Interviewer: A phenylalanine on a target helix catches the eye at this site. The target is the antitoxin SocA-like Panacea domain-containing protein from Candidatus Roizmanbacteria, and the binder is a 63-residue minibinder. Structures and outcomes alike are computed here, never measured. The sequences come first.
Target: MTQRQTQYLIFFLYLKRLQKNSEIPSPLKLEFYIAILIALKYKNKFFIRPNYKVDHVGKPYSHAPGNYGDIDVYSDMIYWLVEVTLIRNKAQQLNNETSSVIRHLNSDEEFKDHSNKYLSLIAPIIHVDTKDYFDISLIKSKVQGKKIYIKPYNIENFLSITLARNNLLDMENYSKRIFKEFSLN
Starting design: MKSRKERRKEQYIFWQRQRRYLRFMLKELKRDPSLSPKEKREIYEAIEFYEEFVDERLKELKK

The two are predicted to dock like this:
């Protein structure tokens, strides 16, 4: 695993370098890198389905259709939605990357029967209003008896966790800290 | 609103194209003069590992 973790980091850095002068839009580059990183780490455990579109040579050229998440990571009982944005503006991040993402996590017809659901939002910066929205959504889900775990990440934090830690456990631990803060067990 | 069959067909095409792009990345890797032989070998191994994943996806989607 340590050798594989080093290989993933080296590959990720090379991919960033190779794509520096590519014509791929920056938000799609980030989705592309994140999808590959997850696949390298979890190929033996999960199905990984990026929903961005690729051209005839496999180069990303378009975001996922409006009714799709960015990257679906799943097994028979686990659904992990990975949403990736470069939105830095406080109001835009809150308006565009909160309710729609939560609605998708909860309402996706393909994954509605998956009992354990996880959400990672990845952005260059996570504004406090965005964090608060997700924390409140966590609390509502916990009160409803749902096994839903949500964590917003900046890009560096997500990379660090992915290279060194268990991603699902990290989201669980974050969510449990939020539950404890609100005196929920 | 796409059927399960249509979604599987789309995924098959997606992964075929991804494999094509990996081969392009390997070509670029071989020609990169700024990388040491050790660095190239490590990146090659990572790409090969990802290609195994892609091949497994393609086999599964053919069923």
């Amino acid at each position: 695993m340590t050798q594989r973790q080093t290989q993933y980091l080296i590959f990720f850095l090379y991919l960033k370098r190779l794509q520096k002068n590519s014509e791929i839009p920056s938000p799609l580059k980030l989705e592309f890198y994140i999808a590959i990183l997850i696949a390298l780490k979890y190929k033996n455990k999960f199905f990984i389905r990026p929903n961005y579109k690729v051209d005839h040579v496999g180069k990303p050229y378009s975001h996922a259709p409006g009714n799709y998440g960015d990257i679906d990571v799943y097994s028979d009982m686990i659904y992990w939605l990975v949403e990736v944005t470069l939105i830095r503006n406080k109001a835009q991040q809150l308006n565009n990357e909160t309710s729609s993402v939560i609605r998708h996590l909860n309402s996706d017809e393909e994954f509605k029967d998956h009992s354990n659901k996880y959400l990672s939002l990845i952005a260059p910066i996570i504004h406090v209003d965005t964090k608060d929205y997700f924390d409140i959504s966590l609390i509502k889900s916990k009160v409803q008896g749902k096994k839903i775990y949500i964590k917003p990440y900046n890009i560096e934090n997500f990379l660090s966790i992915t290279l060194a830690r268990n991603n699902l456990l990290d989201m669980e631990n974050y969510s449990k800290r939020i539950f404890k803060e609100f005196s929920l067990n | 609103m796409k059927s399960r069959k249509e979604r599987r067909k789309e995924q098959y095409i997606f992964w075929q194209r991804q494999r094509r792009y990996l081969r392009f990345m390997l070509k670029e890797l071989k020609r990169d003069p700024s990388l040491s032989p050790k660095e190239k070998r490590e990146i090659y191994e990572a790409i090969e590992f990802y290609e195994e994943f892609v091949d497994e996806r393609l086999k599964e989607l053919k069923k």
What surrounds that phenylalanine?

Designer: It is Phe32, and in the starting model the binder's Tyr21 lies against it. The binder is two helices joined by a loop. Helix 1 also meets the target's Arg49 and Pro50 and the loop from Tyr52 to Lys59. Helix 2 covers target residues such as Phe11, Leu40 and Phe47. Each mutant alters the working design, the best so far, and replaces it only if it is superior by the score.

Interviewer: Start with Glu45Asn, on binder helix 2. How does it compare?

Designer: It is level with the starting design by the score, so Glu45 stays. The glutamate has only marginal contact with the target's Gln7, and the asparagine has the same. With so little contact either way, the side chain probably matters little here.

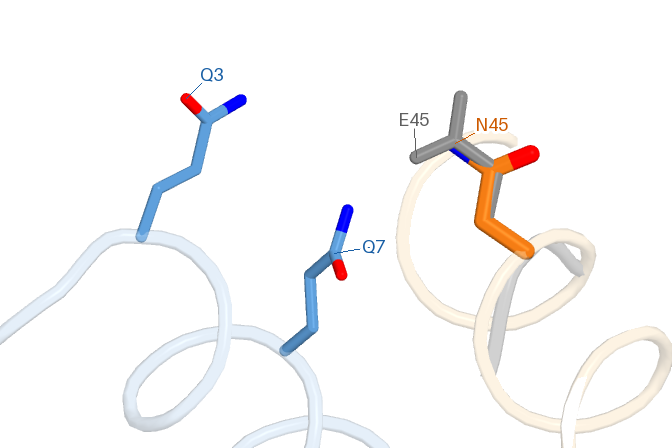
Close-up of Glu45Asn with the target's Gln3 and Gln7; the old side chain is gray, the new one orange and the target blue. Throughout, dashed lines are the polar contacts of just the one model drawn; the text counts only contacts that most of the models share.

Interviewer: Next is Phe49Ala, one helical turn further along. What does it do?

Designer: This mutant is superior by the score, and Ala49 enters the working design. Phe49 touches the target's Arg4, Tyr8, Leu40 and Lys43. Ala49 gives up that contact, while its backbone hydrogen-bonds to Lys43; the binder's Glu56 loses its salt bridge to the same lysine. Fewer contacts with a better score suggest that the large ring is a poor fit here.

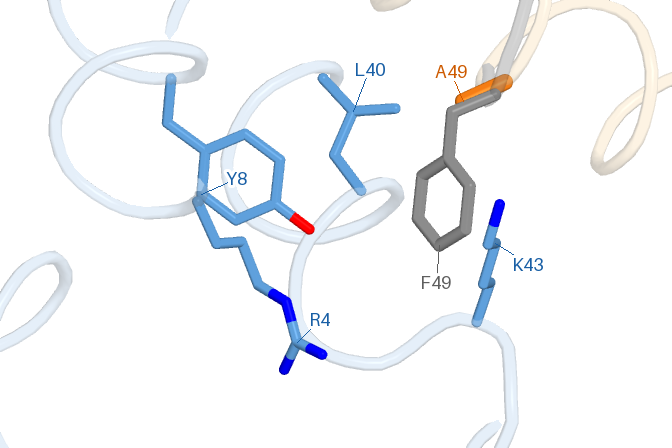
Close-up of Phe49Ala with the target's Arg4, Tyr8, Leu40 and Lys43.

Interviewer: Two mutations come together now: Arg17Glu on helix 1 and Ile47Leu on helix 2. Where does the pair land?

Designer: Against the working design it is inferior by the score, and neither mutation is kept. Arg17 reaches the target's Val54, Asp55 and His56 and hydrogen-bonds to the backbone of Val54. Glu17 keeps only the contact with Val54. Residue 47 touches the target's Phe11 both before and after. A negative charge beside Asp55 may be unwelcome, but the pair doesn't show which mutation does the harm.

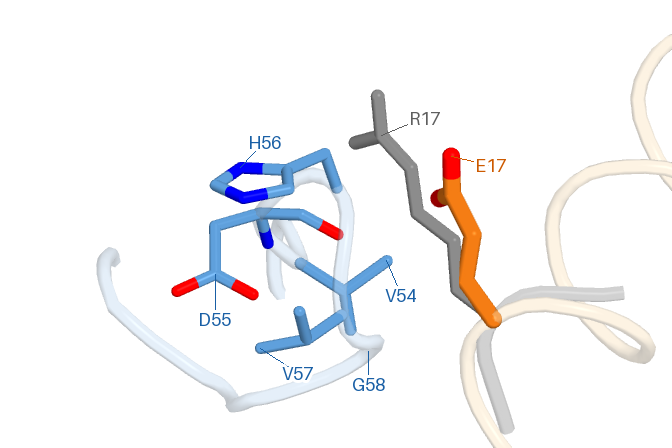
Close-up of Arg17Glu with the target's Val54, Asp55, His56, Val57 and Gly58.

Interviewer: And Arg17Ile, tested alone?

Designer: Far inferior by the score, so Arg17 remains. The isoleucine loses the hydrogen bond to Val54's backbone along with the contacts to Val54, Asp55 and His56, and rests on the target's Gly58 instead. The likely reason is that a greasy side chain can't replace arginine's charge and hydrogen bonding.

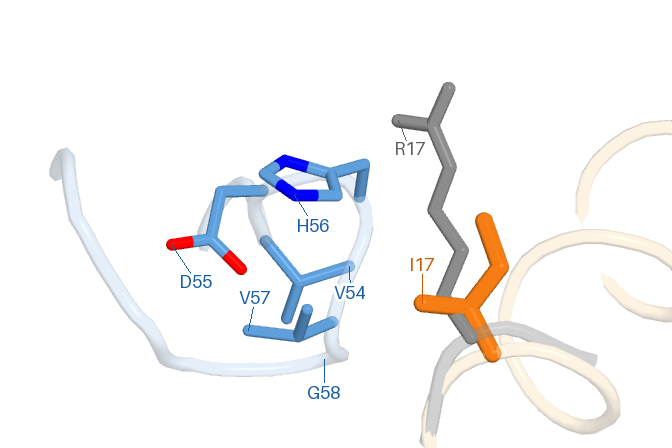
Close-up of Arg17Ile with the target's Val54, Asp55, His56, Val57 and Gly58.

Interviewer: Another pair, both on helix 2: Arg41Gln and Phe53Asn. What is the result?

Designer: The double mutant is superior to the working design by the score, and both mutations are carried forward. Residue 41 has no steady target contact in either form. Phe53 lies over the target's Ala39, Lys43 and Ile48; Asn53 keeps Ile48 and hydrogen-bonds to its backbone. That polar link may help, though the two mutations are never separated, and several contacts shift elsewhere.

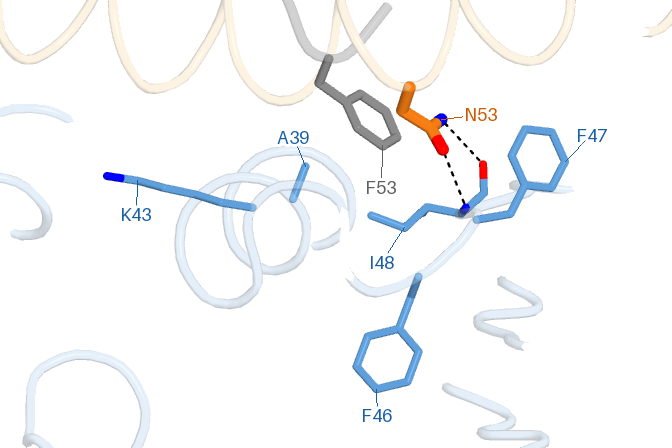
Close-up of Phe53Asn with the target's Ala39, Lys43, Phe46, Phe47 and Ile48.

Interviewer: Tyr21Gln brings us back to Phe32's neighbor on helix 1. How does it fare?

Designer: By the score it is far inferior, and Tyr21 stays. The tyrosine touches the target's Ile24, Phe32, Val57, Gly58 and Lys59. The glutamine's position can't be modelled with confidence, so its contacts are unknown. Losing the aromatic ring is the probable cost.

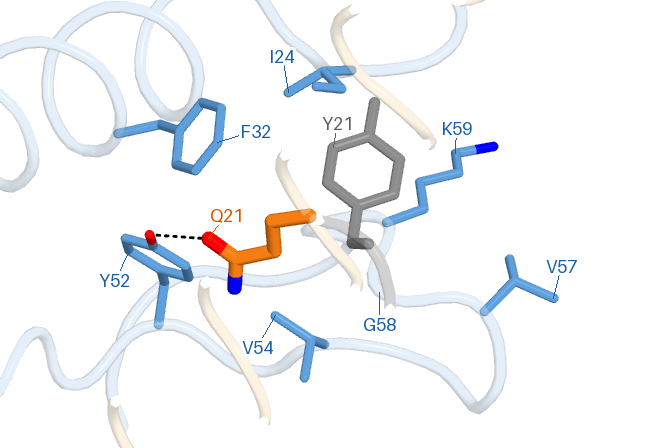
Close-up of Tyr21Gln with the target's Ile24, Phe32, Tyr52, Val54, Val57, Gly58 and Lys59.

Interviewer: What about Arg57Gln, near the end of helix 2?

Designer: It is superior by the score, and Gln57 joins the working design. Arg57 lies on the target's Phe47, with its positive charge close to that of Arg49. Gln57 keeps Phe47 and adds hydrogen bonds to Tyr74 and to the backbone of Ile48. Removing the charge clash probably helps, as a neutral side chain suits a spot beside arginine.

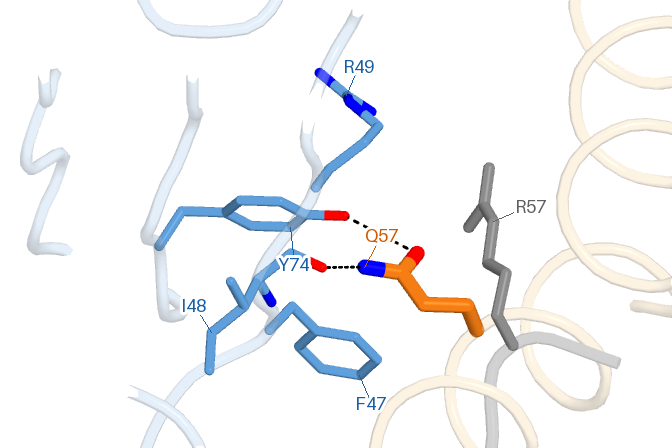
Close-up of Arg57Gln with the target's Phe47, Ile48, Arg49 and Tyr74.

Interviewer: Leu22Gly sits on helix 1, beside Tyr21. What happens?

Designer: The mutant falls far below the working design and is inferior by the score, so Leu22 is retained. Leu22 rests on the target's Phe32, and Gly22 has no steady contact. Nearby, the binder's Gln18 loses its hydrogen bond to the target's Tyr52, although Arg17 regains one to Val54's backbone. The missing greasy side chain against Phe32 is the likeliest cause.

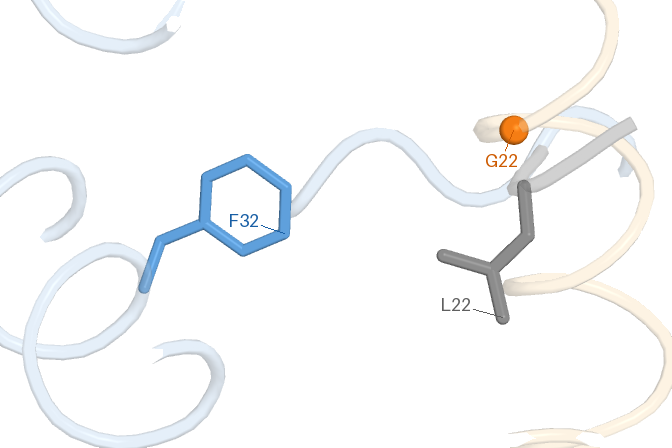
Close-up of Leu22Gly with the target's Phe32.

Interviewer: Tyr21Gln returns, this time with Gln57 in place. Does the background matter?

Designer: The verdict is the same: far inferior by the score, and Tyr21 stays. Here the glutamine is placed. It touches the target's Phe32, Gly58 and Pro60 and hydrogen-bonds to Tyr52, but the tyrosine's contacts with Ile24 and Lys59 and its hydrogen bond to Gln19 are gone. The whole pose shifts too, and Gln57 loses its link to Ile48's backbone. One new hydrogen bond apparently doesn't make up for the ring.

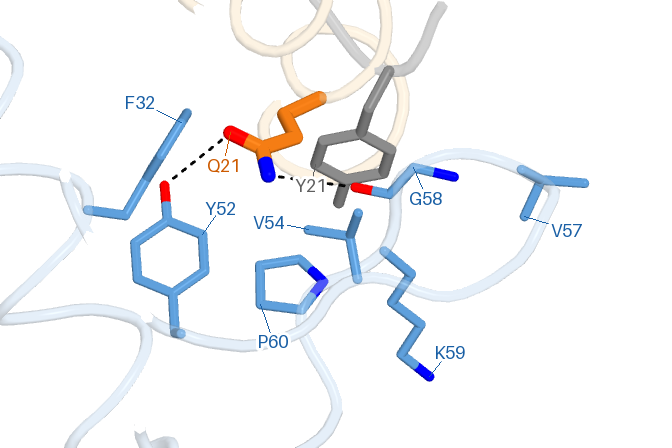
Close-up of Tyr21Gln with the target's Phe32, Tyr52, Val54, Val57, Gly58, Lys59 and Pro60.

Interviewer: Now Glu52Gln, on helix 2. How does it rank?

Designer: There is no real difference by the score, and Glu52 is left as it is. The glutamate only grazes the target's Lys43 and Asn44, and the glutamine only grazes Asn44. The negative charge seems too loosely engaged with Lys43 to count for much.

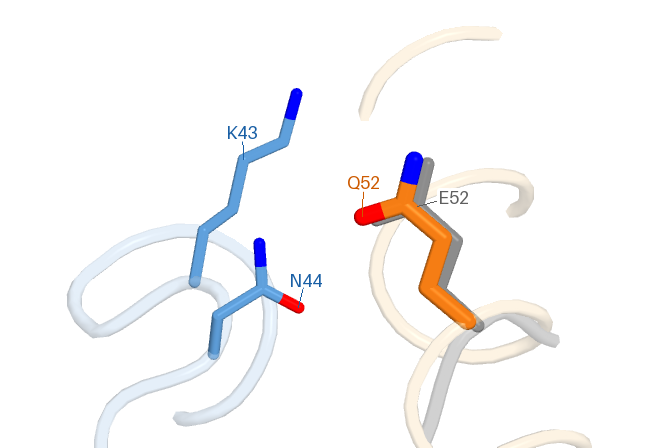
Close-up of Glu52Gln with the target's Lys43 and Asn44.

Interviewer: Position 45 comes up once more, with Glu45Ala. What changes?

Designer: Hardly anything: it matches the working design by the score, and Glu45 remains. Both side chains make slight contact with the target's Leu40. As with asparagine, the position appears to be at the margin of the interface.

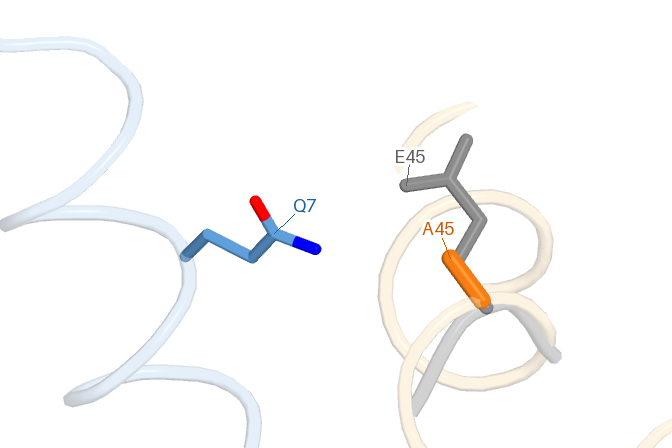
Close-up of Glu45Ala with the target's Gln7.

Interviewer: Met25Phe puts a ring on helix 1. Is it kept?

Designer: No, it is inferior by the score, and Met25 stays. The methionine lies against the target's Phe32. The phenylalanine turns to Tyr14 and Leu18 instead, and the binder's Tyr50 loses its own contact with Phe32. The stiffer ring probably fits less well beside Phe32 than the flexible methionine.

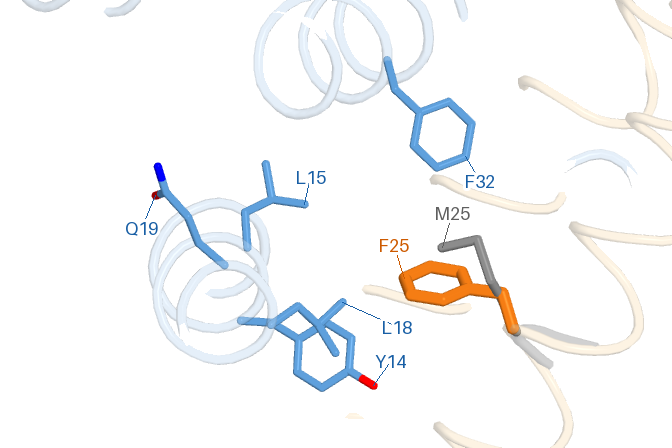
Close-up of Met25Phe with the target's Tyr14, Leu15, Leu18, Gln19 and Phe32.

Interviewer: Trp15Tyr swaps one aromatic for another on helix 1. What does the prediction say?

Designer: That mutant is far inferior by the score, so Trp15 holds its place. The tryptophan spans the target's Arg49 and Pro50, while the tyrosine keeps only Arg49. The binder's Phe14 picks up Pro50, yet that doesn't rescue the score. Tyrosine's smaller ring system likely covers too little here.

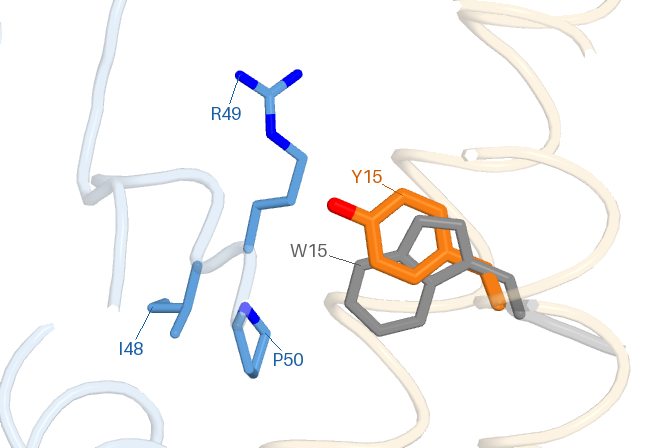
Close-up of Trp15Tyr with the target's Ile48, Arg49 and Pro50.

Interviewer: On helix 2, Ile47Tyr adds size. Any effect?

Designer: By the score it is neither superior nor inferior, and Ile47 stays. The isoleucine has slight contact with the target's Ile36; the tyrosine rests on both Ile36 and Tyr14. Meanwhile the binder's Leu22 loses its contact with Phe32, which may offset the gain.

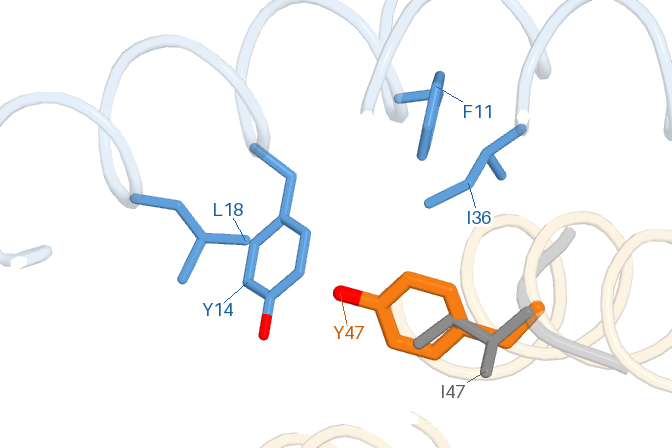
Close-up of Ile47Tyr with the target's Phe11, Tyr14, Leu18 and Ile36.

Interviewer: Ala49Ile revisits a position already changed once. Where does it end up?

Designer: Far inferior by the score, so Ala49 is kept. The alanine touches the target's Leu40 and Lys43, and the isoleucine only Leu40. On helix 1, Trp15 loses Arg49 and Gln18 loses its hydrogen bond to Tyr52. Together with the result for Phe49, this suggests that bulk is poorly accommodated here.

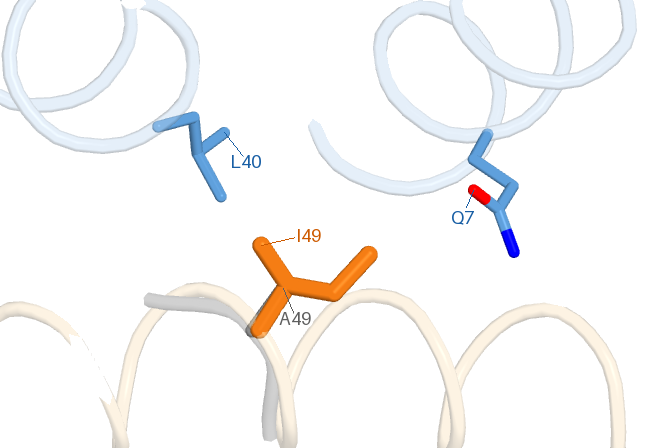
Close-up of Ala49Ile with the target's Gln7 and Leu40, the old binder laid onto the new pose.

Interviewer: Ile43Val trims a side chain near the start of helix 2. What is the outcome?

Designer: The two are equal by the score, and Ile43 stays. Both side chains lie on the target's Phe11 and Tyr14. Valine is slightly smaller but just as greasy, which probably explains the tie.

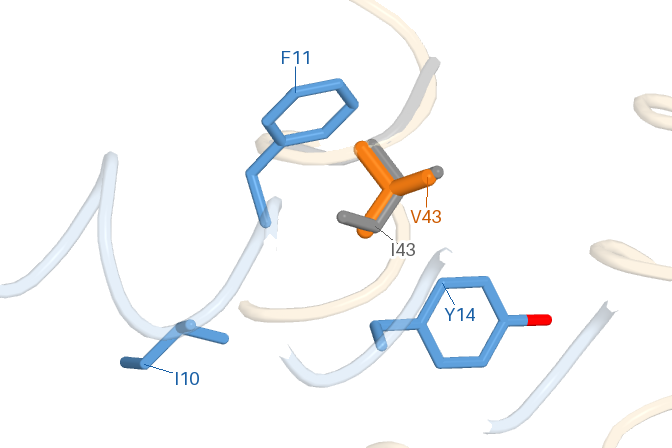
Close-up of Ile43Val with the target's Ile10, Phe11 and Tyr14.

Interviewer: And Ala46Trp, also on helix 2?

Designer: It is far inferior by the score, and Ala46 remains. Alanine and tryptophan touch the same target residues, Phe11 and Leu40, so the contacts alone don't explain the drop. Tryptophan's much greater size is a plausible cause.

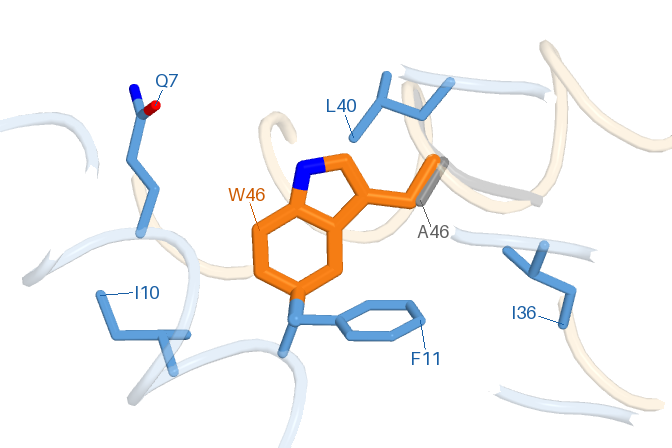
Close-up of Ala46Trp with the target's Gln7, Ile10, Phe11, Ile36 and Leu40.

Interviewer: Which design stands as the best overall?

Designer: The one carrying Arg41Gln, Phe49Ala, Phe53Asn and Arg57Gln. It is far superior to the starting design by the score, though whether it really binds is unknown.
Final design: MKSRKERRKEQYIFWQRQRRYLRFMLKELKRDPSLSPKEKQEIYEAIEAYEENVDEQLKELKK

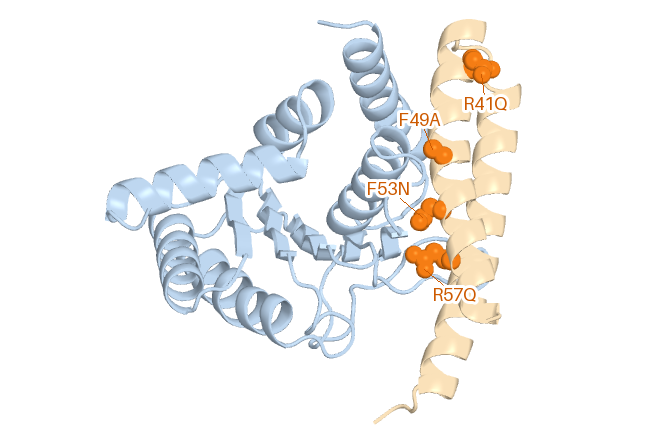
The whole final complex, target pale blue and binder pale orange, with the side chains that differ from the start as orange spheres.

Interviewer: So what does this target want from a binder?

Designer: The predictions favor a helix 1 that keeps its large and greasy side chains. Tyr21 and Leu22 cover the target's Phe32, and replacing Tyr21 with glutamine or Leu22 with glycine is costly. Met25 is preferred to phenylalanine there, so a bigger ring is no sure gain. Trp15 suits Arg49 and Pro50 better than tyrosine does. Arg17 belongs beside Val54, Asp55 and His56: isoleucine is far worse, and glutamate also looks poor, though it was tested only alongside Ile47Leu.

Helix 2 calls for restraint. Positions 46 and 49, near Leu40, favor alanine over the bulkier side chains tried. Position 57 favors neutral, polar glutamine, which avoids a positive charge near Arg49 and can hydrogen-bond to Tyr74 and Ile48's backbone. Asparagine at 53 may help in a similar way, but it arrived together with Arg41Gln, so its share is unproven. Position 43 accepts isoleucine or valine, and positions 45, 47 and 52 tolerate the single changes tried without clear benefit.

What to avoid, then, is bulk near Leu40, extra positive charge near Arg49, and the loss of greasy cover over Phe32.